# Fitting a helical minibinder to a receiver domain

How can a small protein cover a patch of nonpolar side chains while also satisfying the charges around it? That is the problem set by this site on a bacterial response regulator receiver domain-containing protein. Its helices and loops expose methionine, isoleucine, leucine, phenylalanine and proline, alongside several acidic residues and a lysine.

The target sequence is: MSKTSFIAIVDDDEMIGEATTELVEAFGLDARTFASAEAFLGSGCVPQTSCLIADMQMPGLSGLQLHCTLIKSGHRIPVIFITAFPDERVRKRALKAGATCYLNKPFDPMALLDCIRSAIGPWEGGPDV

The starting binder, 65 residues with two helices, is: MRRLTRREKLRIIIAARRLLQAMAMQEVRRALRANGGADAERLVRRVQRRSDEDFAEFKRELRRQ

The two are predicted to dock like this:
């Protein structure tokens, strides 16, 4: 059997992580939620991750630090950042480092879908756009 | 990508509403830590109104997709 890939969702807010997972699954994709950057990095799931949706501000490693850690480890996973505290300098740095999107909370769920399409391309069962 | 069934669109709508609600509640929790009392009720109503507006816009956009 080929390995299953999924969208990783990293957010320390349990309600947001669960709701984001439900939305991604409703879009027709597999998703898994992690409560911290450290939990994701220690999970063994990095090789099966097709796209990372990460909160920018978390206890421990921030979303940006998580992205940098993945790059240094040789992983080129598309990243969508979500933040309650938008900062234009951080946004520019994140996009320059290769992030697919930078979304302000509260974000439009359609914008998240568009970002996922940009990150991984079309998929079977996805919304018709 | 194929055209979504009505059931598939409904699932997306429900999940989107839950996500917008979760983000609204996080915003309220953060603001209540900073300030409580009578201003909290006005804040909750404002946040809920914006969430309802965002949800309505999402539904319109999904219908166009």
């Amino acid at each position: 059997m080929s390995k299953t890939s999924f969208i990783a969702i990293v957010d320390d807010d349990e309600m947001i992580g669960e709701a984001t997972t439900e939305l991604v699954e409703a879009f027709g994709l597999d998703a898994r939620t992690f409560a911290s950057a450290e939990a994701f990095l220690g999970s063994g799931c990095v090789p099966q991750t097709s796209c990372l949706i990460a909160d920018m501000q978390m206890p421990g490693l921030s979303g940006l630090q998580l992205h940098c850690t993945l790059i240094k480890s040789g992983h080129r996973i598309p990243v969508i950042f979500i933040t309650a505290f938008p900062d234009e300098r951080v946004r520019k740095r994140a996009l320059k480092a290769g992030a697919t999107c930078y979304l302000n909370k509260p974000f439009d769920p359609m914008a998240l879908l568009d970002c996922i399409r940009s990150a991984i391309g079309p998929w079977e069962g996805g919304p018709d756009v | 990508m194929r055209r979504l069934t009505r059931r598939e669109k409904l699932r997306i709508i429900i999940a989107a509403r839950r996500l917008l609600q979760a983000m609204a509640m996080q915003e309220v929790r953060r603001a209540l830590r900073a300030n409580g009392g009578a201003d909290a009720e006005r804040l909750v109503r404002r946040v809920q109104r914006r969430s309802d507006e965002d949800f309505a816009e999402f539904k319109r956009e999904l219908r166009r997709q």

At the start, binder helix 1 makes most of the contacts, while helix 2 lies near target Pro106, Pro109 and Met110. Every structure and outcome here is a computed prediction, and none comes from a laboratory measurement. Each round mutates the running best binder and is judged against it.

## Round 1

What does Ala16→Ile/Arg50→Tyr, one mutation in each helix, do to the starting design?

The pair is predicted to weaken binding and is dropped. Isoleucine rests on target Pro109 as alanine does, and binder Leu19 now reaches that proline too. Tyrosine, however, only grazes target Pro106, where arginine packs. Either that looser contact or crowding at position 16 could be responsible.

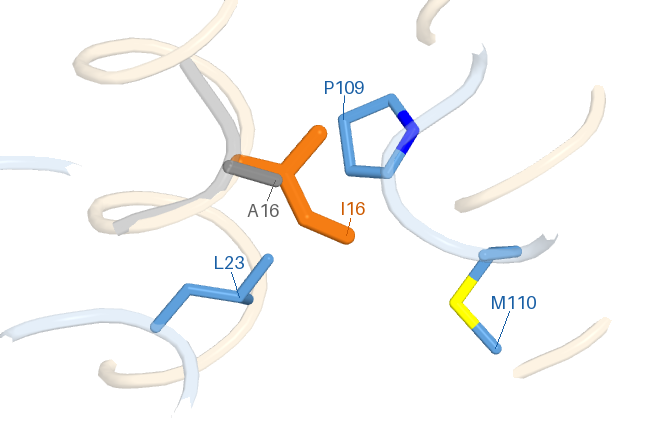
Ala16→Ile near target Leu23, Pro109 and Met110, with the old side chain gray, the new one orange and target residues blue. The close-ups each come from a single predicted structure, whose polar contacts are dashed; only those that persist from model to model count as bonds in the text.

## Round 2

How does Met1→Tyr/Arg50→Ile, at the N-terminus and in helix 2, compare?

It is a poorer predicted binder, so the starting design stands. Position 1 moves from target Pro127 to Asp128, and isoleucine loses arginine's contact with target Pro106. Both replacements of Arg50 give up packing there, which suggests that its reach is useful, although neither is tested alone.

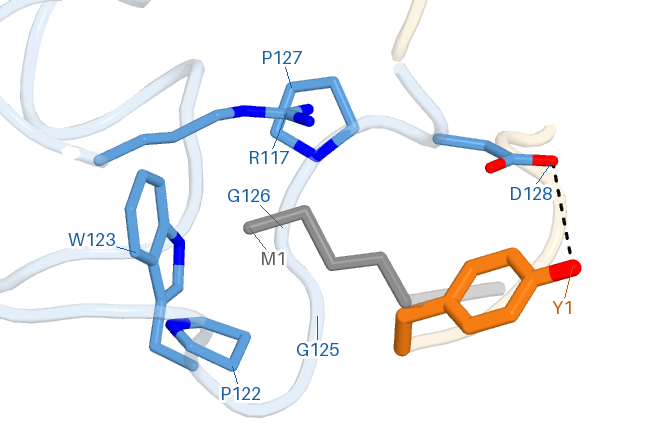
Met1→Tyr beside target Trp123, Pro127 and Asp128.

## Round 3

Does shortening the binder's last side chain, Gln65→Asn, matter?

Predicted binding is about the same, and glutamine stays. The residue trades packing against target Met110 for packing against target Asp128, so this end of the chain seems to have little preference between them.

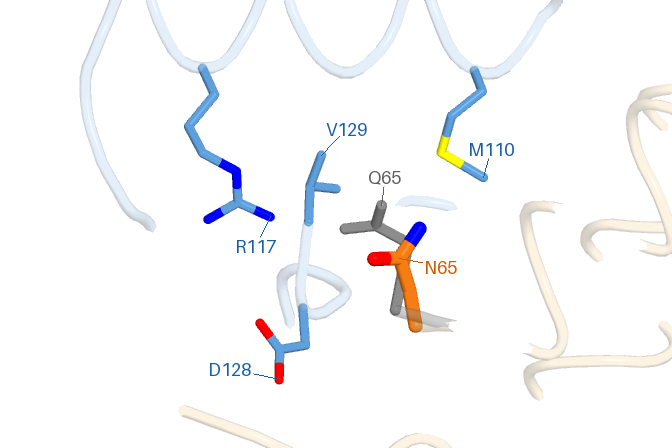
Gln65→Asn with target Met110, Arg117, Asp128 and Val129.

## Round 4

What happens when Met1→Gly removes the first side chain?

The result is a comparable predicted binder and is not kept. Methionine lies against target Pro127, whereas glycine only brushes target Gly126 and Asp128. Methionine's packing apparently contributes little, as is common at a flexible chain end.

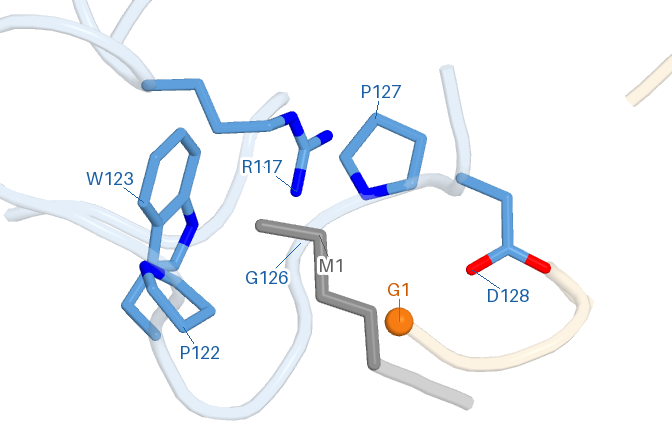
Met1→Gly near target Gly126, Pro127 and Asp128.

## Round 5

What follows from Leu20→Ala/Gln26→Arg, both in helix 1?

The pair is predicted to weaken binding greatly and is discarded. Alanine cannot maintain leucine's contact with target Pro109. Glutamine's hydrogen bonds to target Asp13 and Lys105 give way to arginine salt bridges with target Asp11, Asp12 and Asp55, while binder Arg30 leaves target Phe85 and Lys105. Burying charges means stripping away water, so the new bridges may not repay the lost packing and hydrogen bonds. Either mutation could carry the cost.

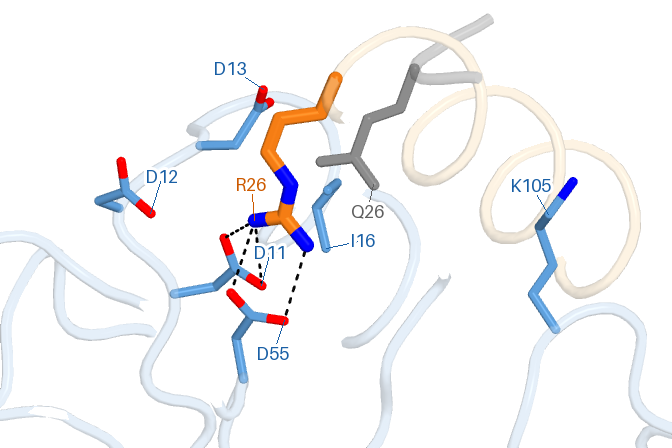
Gln26→Arg among target Asp11, Asp12, Asp13, Asp55 and Lys105.

## Round 6

How does an aromatic ring in helix 1, Leu20→Tyr, fare?

It is predicted to strengthen binding, and this design becomes the running best. Both side chains pack against target Pro109, while neighboring binder Leu19 loses its contact with target Thr20. Tyrosine gains no new partner, so the likely explanation is a better fit to the same one: aromatic faces interact favorably with proline rings.

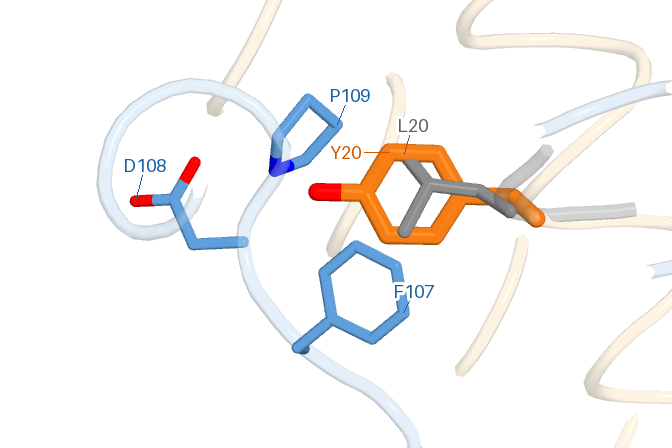
Leu20→Tyr beside target Phe107, Asp108 and Pro109.

## Round 7

With Tyr20 in place, what is the effect of Met1→Ser/Arg30→Leu, at the N-terminus and in helix 1?

This is a better predicted binder, and both mutations are carried forward. Methionine only skims the target's C-terminal region in the preceding design, whereas serine hydrogen-bonds to target Asp128. Leucine preserves arginine's packing against target Phe85 but removes a positive charge from beside target Lys105. The new hydrogen bond and the relief of repulsion are both plausible causes, and this round cannot separate them.

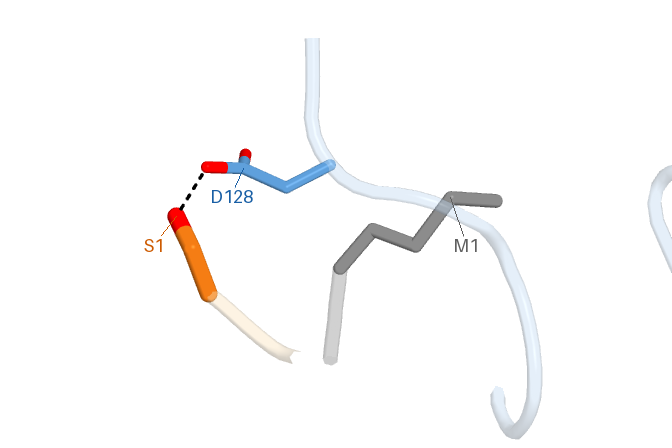
Met1→Ser near target Asp128, with the old binder laid onto the new pose.

## Round 8

Does the choice of cation in helix 1 matter, as in Arg18→Lys?

Predicted binding hardly changes, so arginine remains. Either residue forms a salt bridge with target Glu22, suggesting that a positive charge on a long side chain is sufficient for this pairing.

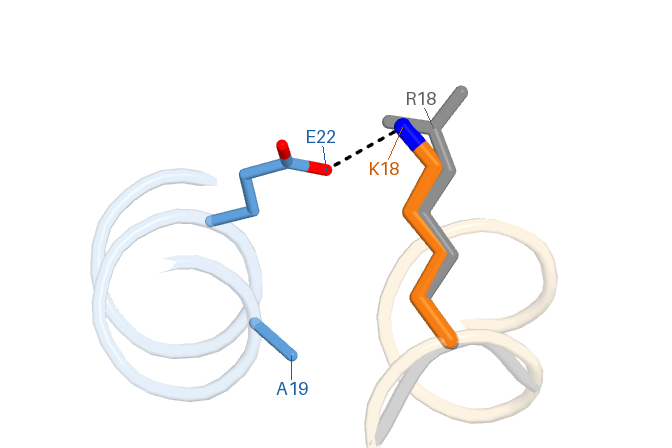
Arg18→Lys with target Ala19 and Glu22.

## Round 9

What does the charge reversal Glu61→Arg do in helix 2?

It leaves predicted binding about level and is not adopted. Glutamate has no stable target contact in the running best, while arginine forms a salt bridge with target Asp108. Competition from water may leave that bridge with little net value.

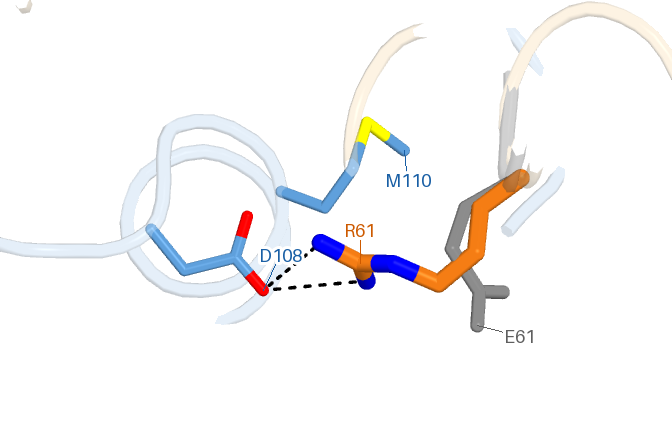
Glu61→Arg near target Asp108 and Met110.

## Round 10

How does the design respond to an added acid in helix 2, Ala56→Glu?

It is a similar predicted binder, and alanine stays. Neither side chain engages the target consistently, so the new charge probably sits in solvent.

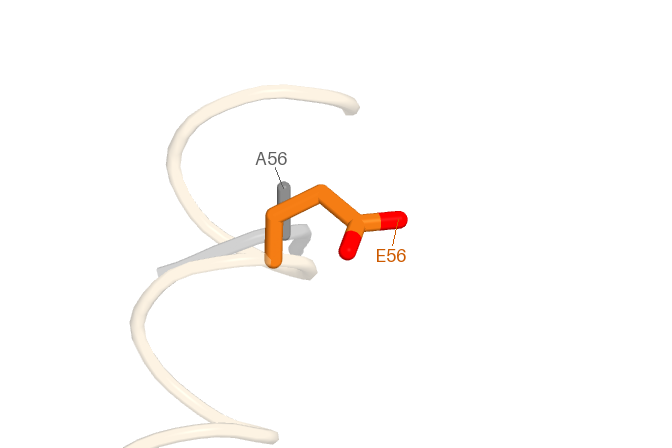
Ala56→Glu, with no target residue close enough to draw.

## Round 11

And what if Glu57→Ala removes the acid next door?

Predicted binding is essentially unchanged, as is the running best. Position 57 has no lasting target contact in either form, so there is no evident interaction to lose.

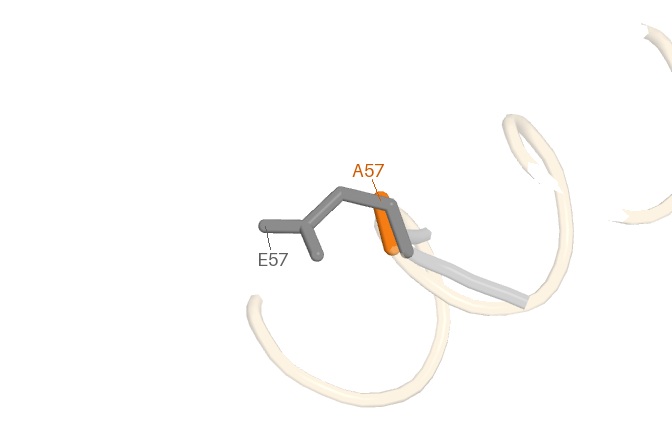
Glu57→Ala, with no target residue in range.

## Round 12

What comes of Tyr20→His/Leu62→Tyr, one mutation in each helix?

It is a much poorer predicted binder and is rejected. Histidine still meets target Pro109, and position 62 goes from grazing target Met110 to packing against it, so the contacts do not explain the loss. The smaller, more polar histidine ring may suit proline less well, or Tyr62 may be awkward to accommodate.

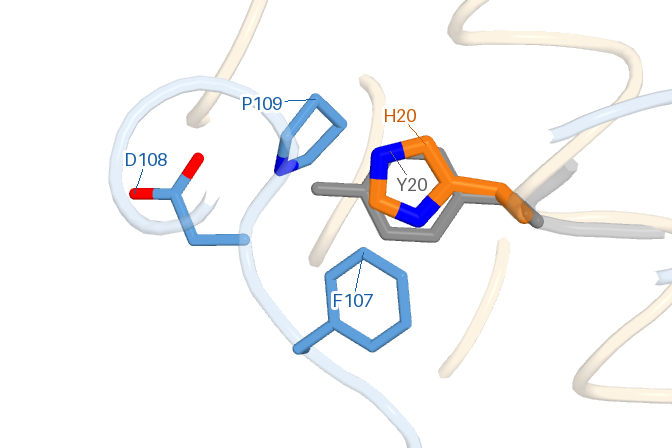
Tyr20→His beside target Phe107, Asp108 and Pro109.

## Round 13

What about Arg6→Glu/Val44→Thr, which reverses a charge in helix 1 and adds a hydroxyl in helix 2?

Together they make no appreciable difference to predicted binding, and neither is kept. Both positions lack steady target contacts before and after, which probably accounts for the tolerance.

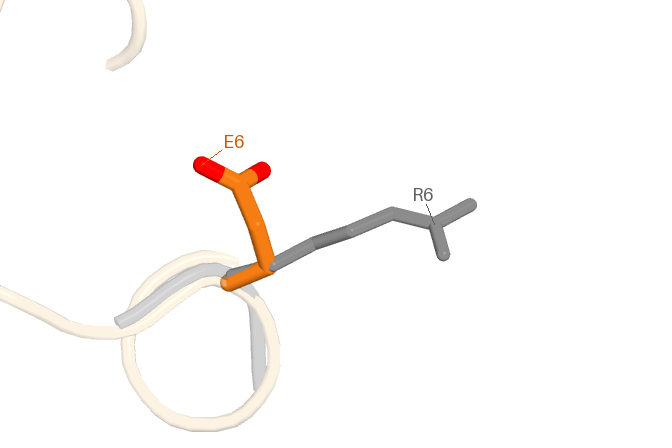
Arg6→Glu, with no target residue near enough to show.

## Round 14

Does trimming a side chain late in helix 1, Arg33→Ala, have an effect?

Binding is predicted to stay much the same, and arginine is retained. Neither residue holds a target contact, suggesting that this position lies beyond the helix's binding stretch.

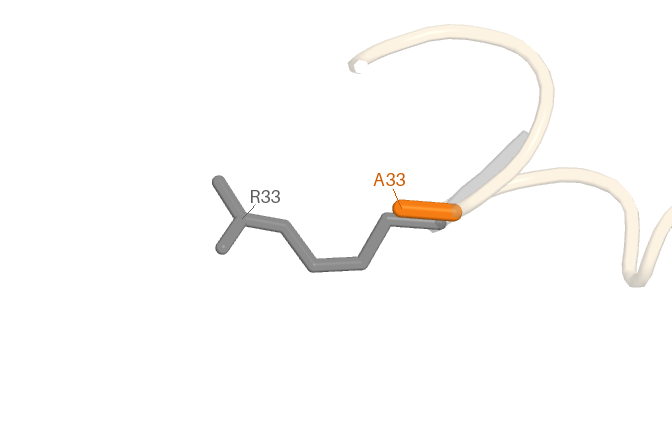
Arg33→Ala, with no target residue within drawing distance.

## Round 15

How does Arg18→Lys/Phe55→Asp, spanning both helices, turn out?

Predicted binding weakens sharply, and the pair is dropped. Lysine keeps the salt bridge to target Glu22 and is neutral alone in round 8, which points to Phe55→Asp. Position 55 has no steady target contact either way, yet binder Phe58 loses target Pro109 and Met110, even as binder Met23 gains target Lys105. Phe55 probably supports the binder's own packing, holding Phe58 in place in a way that a small, charged aspartate cannot.

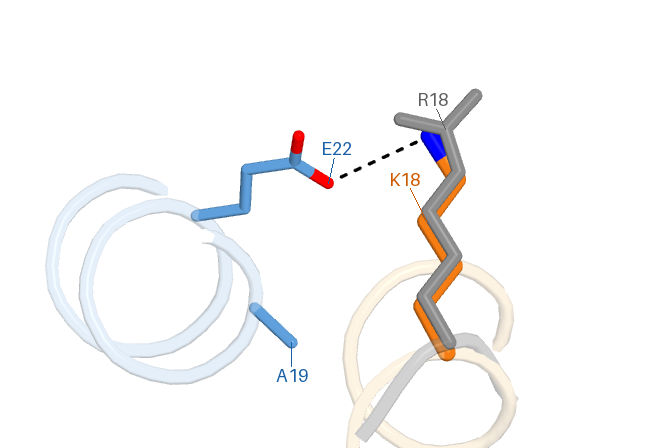
Arg18→Lys beside target Ala19 and Glu22.

## Round 16

What does Ala40→Glu do early in helix 2?

The variant is about as good a predicted binder as the running best, which stays. Neither alanine nor glutamate settles against the target, and water can presumably accommodate the charge.

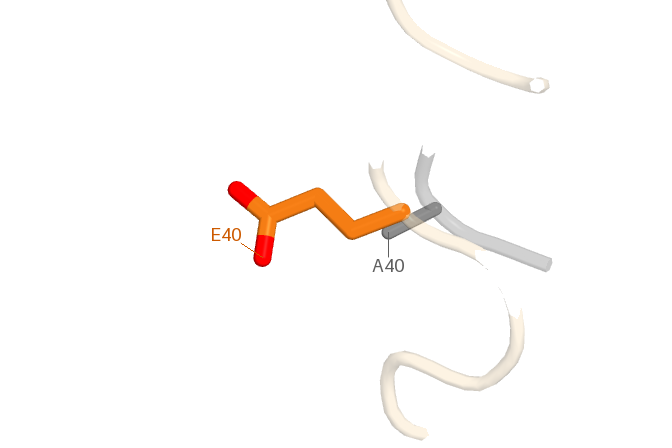
Ala40→Glu, with no target residue close enough to appear.

## Round 17

How do the aromatic mutations Glu27→Phe/Phe58→Tyr, in helices 1 and 2, perform?

They are predicted to weaken binding substantially and are not kept. Where glutamate only brushes target Pro106, Phe27 packs against target Lys105 and Pro106. The binder shifts, bringing its Tyr20 and Met23 into new contacts with that same loop. Meanwhile position 58 gives up target Pro109 and Met110 for a glancing touch on Asp108. Tyrosine's hydroxyl may be unwelcome on that nonpolar patch, or Phe27 may pull the binder out of position.

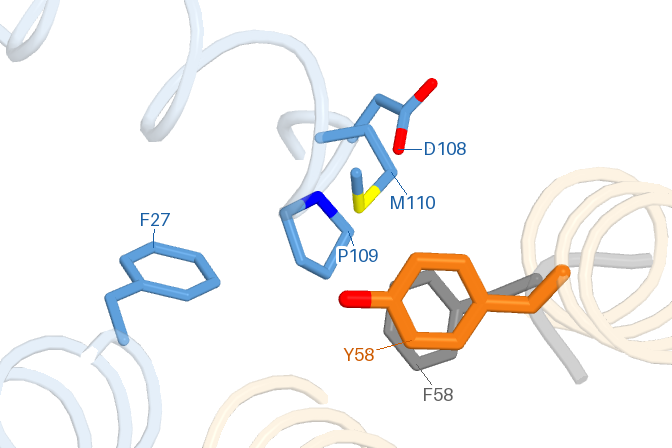
Phe58→Tyr with target Phe27, Asp108, Pro109 and Met110.

## Round 18

What is the result of Ala22→Pro/Glu27→His within helix 1?

The design is a far poorer predicted binder and is set aside. Alanine touches target Met15 and Ile16, but proline keeps only Ile16. Binder Met25 also loses target Met15, and binder Gln26 loses its hydrogen bond to target Asp13, although binder Met23 gains target Lys105. Histidine, like glutamate, makes only faint contact. Proline lacks a backbone NH and plausibly distorts the helix, but a contribution from histidine cannot be excluded.

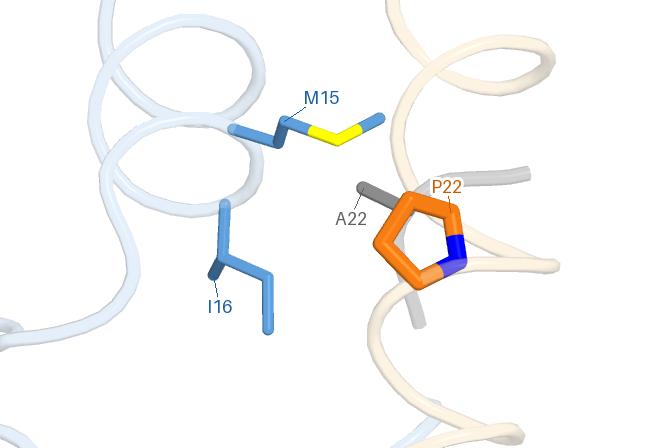
Ala22→Pro beside target Met15 and Ile16.

## Round 19

What happens with Leu19→Met/Phe58→Val, which keeps a position in each helix nonpolar?

Binding is predicted to be much weaker, so the running best stands. Methionine retains leucine's contacts with target Ala19 and Phe107 and adds target Leu23 and Pro109. Binder Tyr20 and Met23 also gain target Pro106 and Lys105, respectively. Valine, however, keeps target Pro109 while losing Met110. The missing aromatic ring may outweigh all the added contacts, though the more flexible methionine could also be costly.

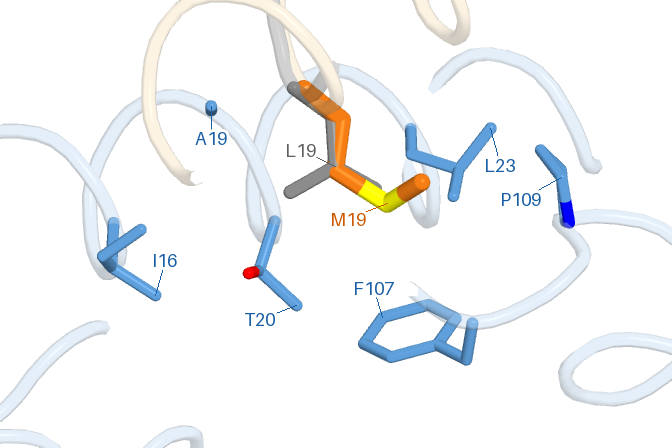
Leu19→Met among target Ala19, Leu23, Phe107 and Pro109.

## What this target wants

The best design overall comes from round 7. It carries Met1→Ser/Leu20→Tyr/Arg30→Leu and is a far better predicted binder than the start, with a confidently modelled interface.

Its sequence is: SRRLTRREKLRIIIAARRLYQAMAMQEVRLALRANGGADAERLVRRVQRRSDEDFAEFKRELRRQ

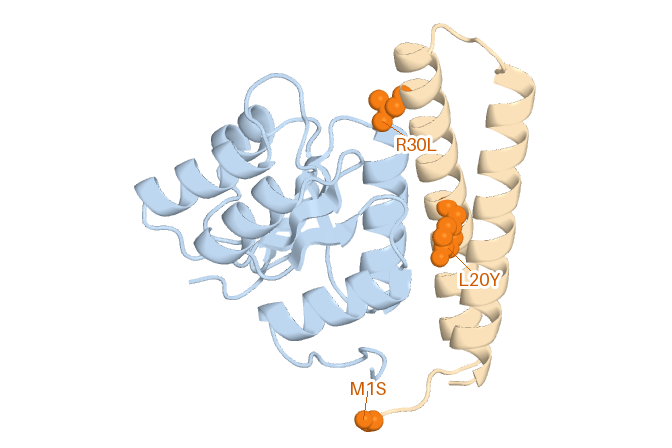
The final complex, with the target pale blue, the binder pale orange and side chains that differ from the start as orange spheres.

The predictions favor a largely nonpolar face on helix 1. Binder Ile12, Ala15, Leu19, Ala22, Met23 and Met25 follow the target helix from Met15 to Phe27 and reach the target loop at Pro106 and Phe107. Aromatic rings appear to suit target Pro109: binder Tyr20 is the only improvement isolated by a single mutation, and binder Phe58 spans both target Pro109 and Met110.

Around this core, the favored design places polar groups by matching partners. Binder Gln26 hydrogen-bonds to target Asp13 and Lys105, binder Arg29 pairs with target Asp13, and either arginine or lysine at position 18 serves target Glu22. Binder Ser1 by target Asp128 and uncharged Leu30 on target Phe85 are favored as a pair.

The predictions argue against aspartate in place of binder Phe55. Less certainly, because the mutations come in pairs, they disfavor proline within helix 1, alanine or histidine at position 20, and replacing binder Gln26, Arg50 or Phe58. Extra salt bridges or contacts alone are no assurance of stronger predicted binding. What the predictions favor is keeping the aromatic packing intact, along with the helices that position it.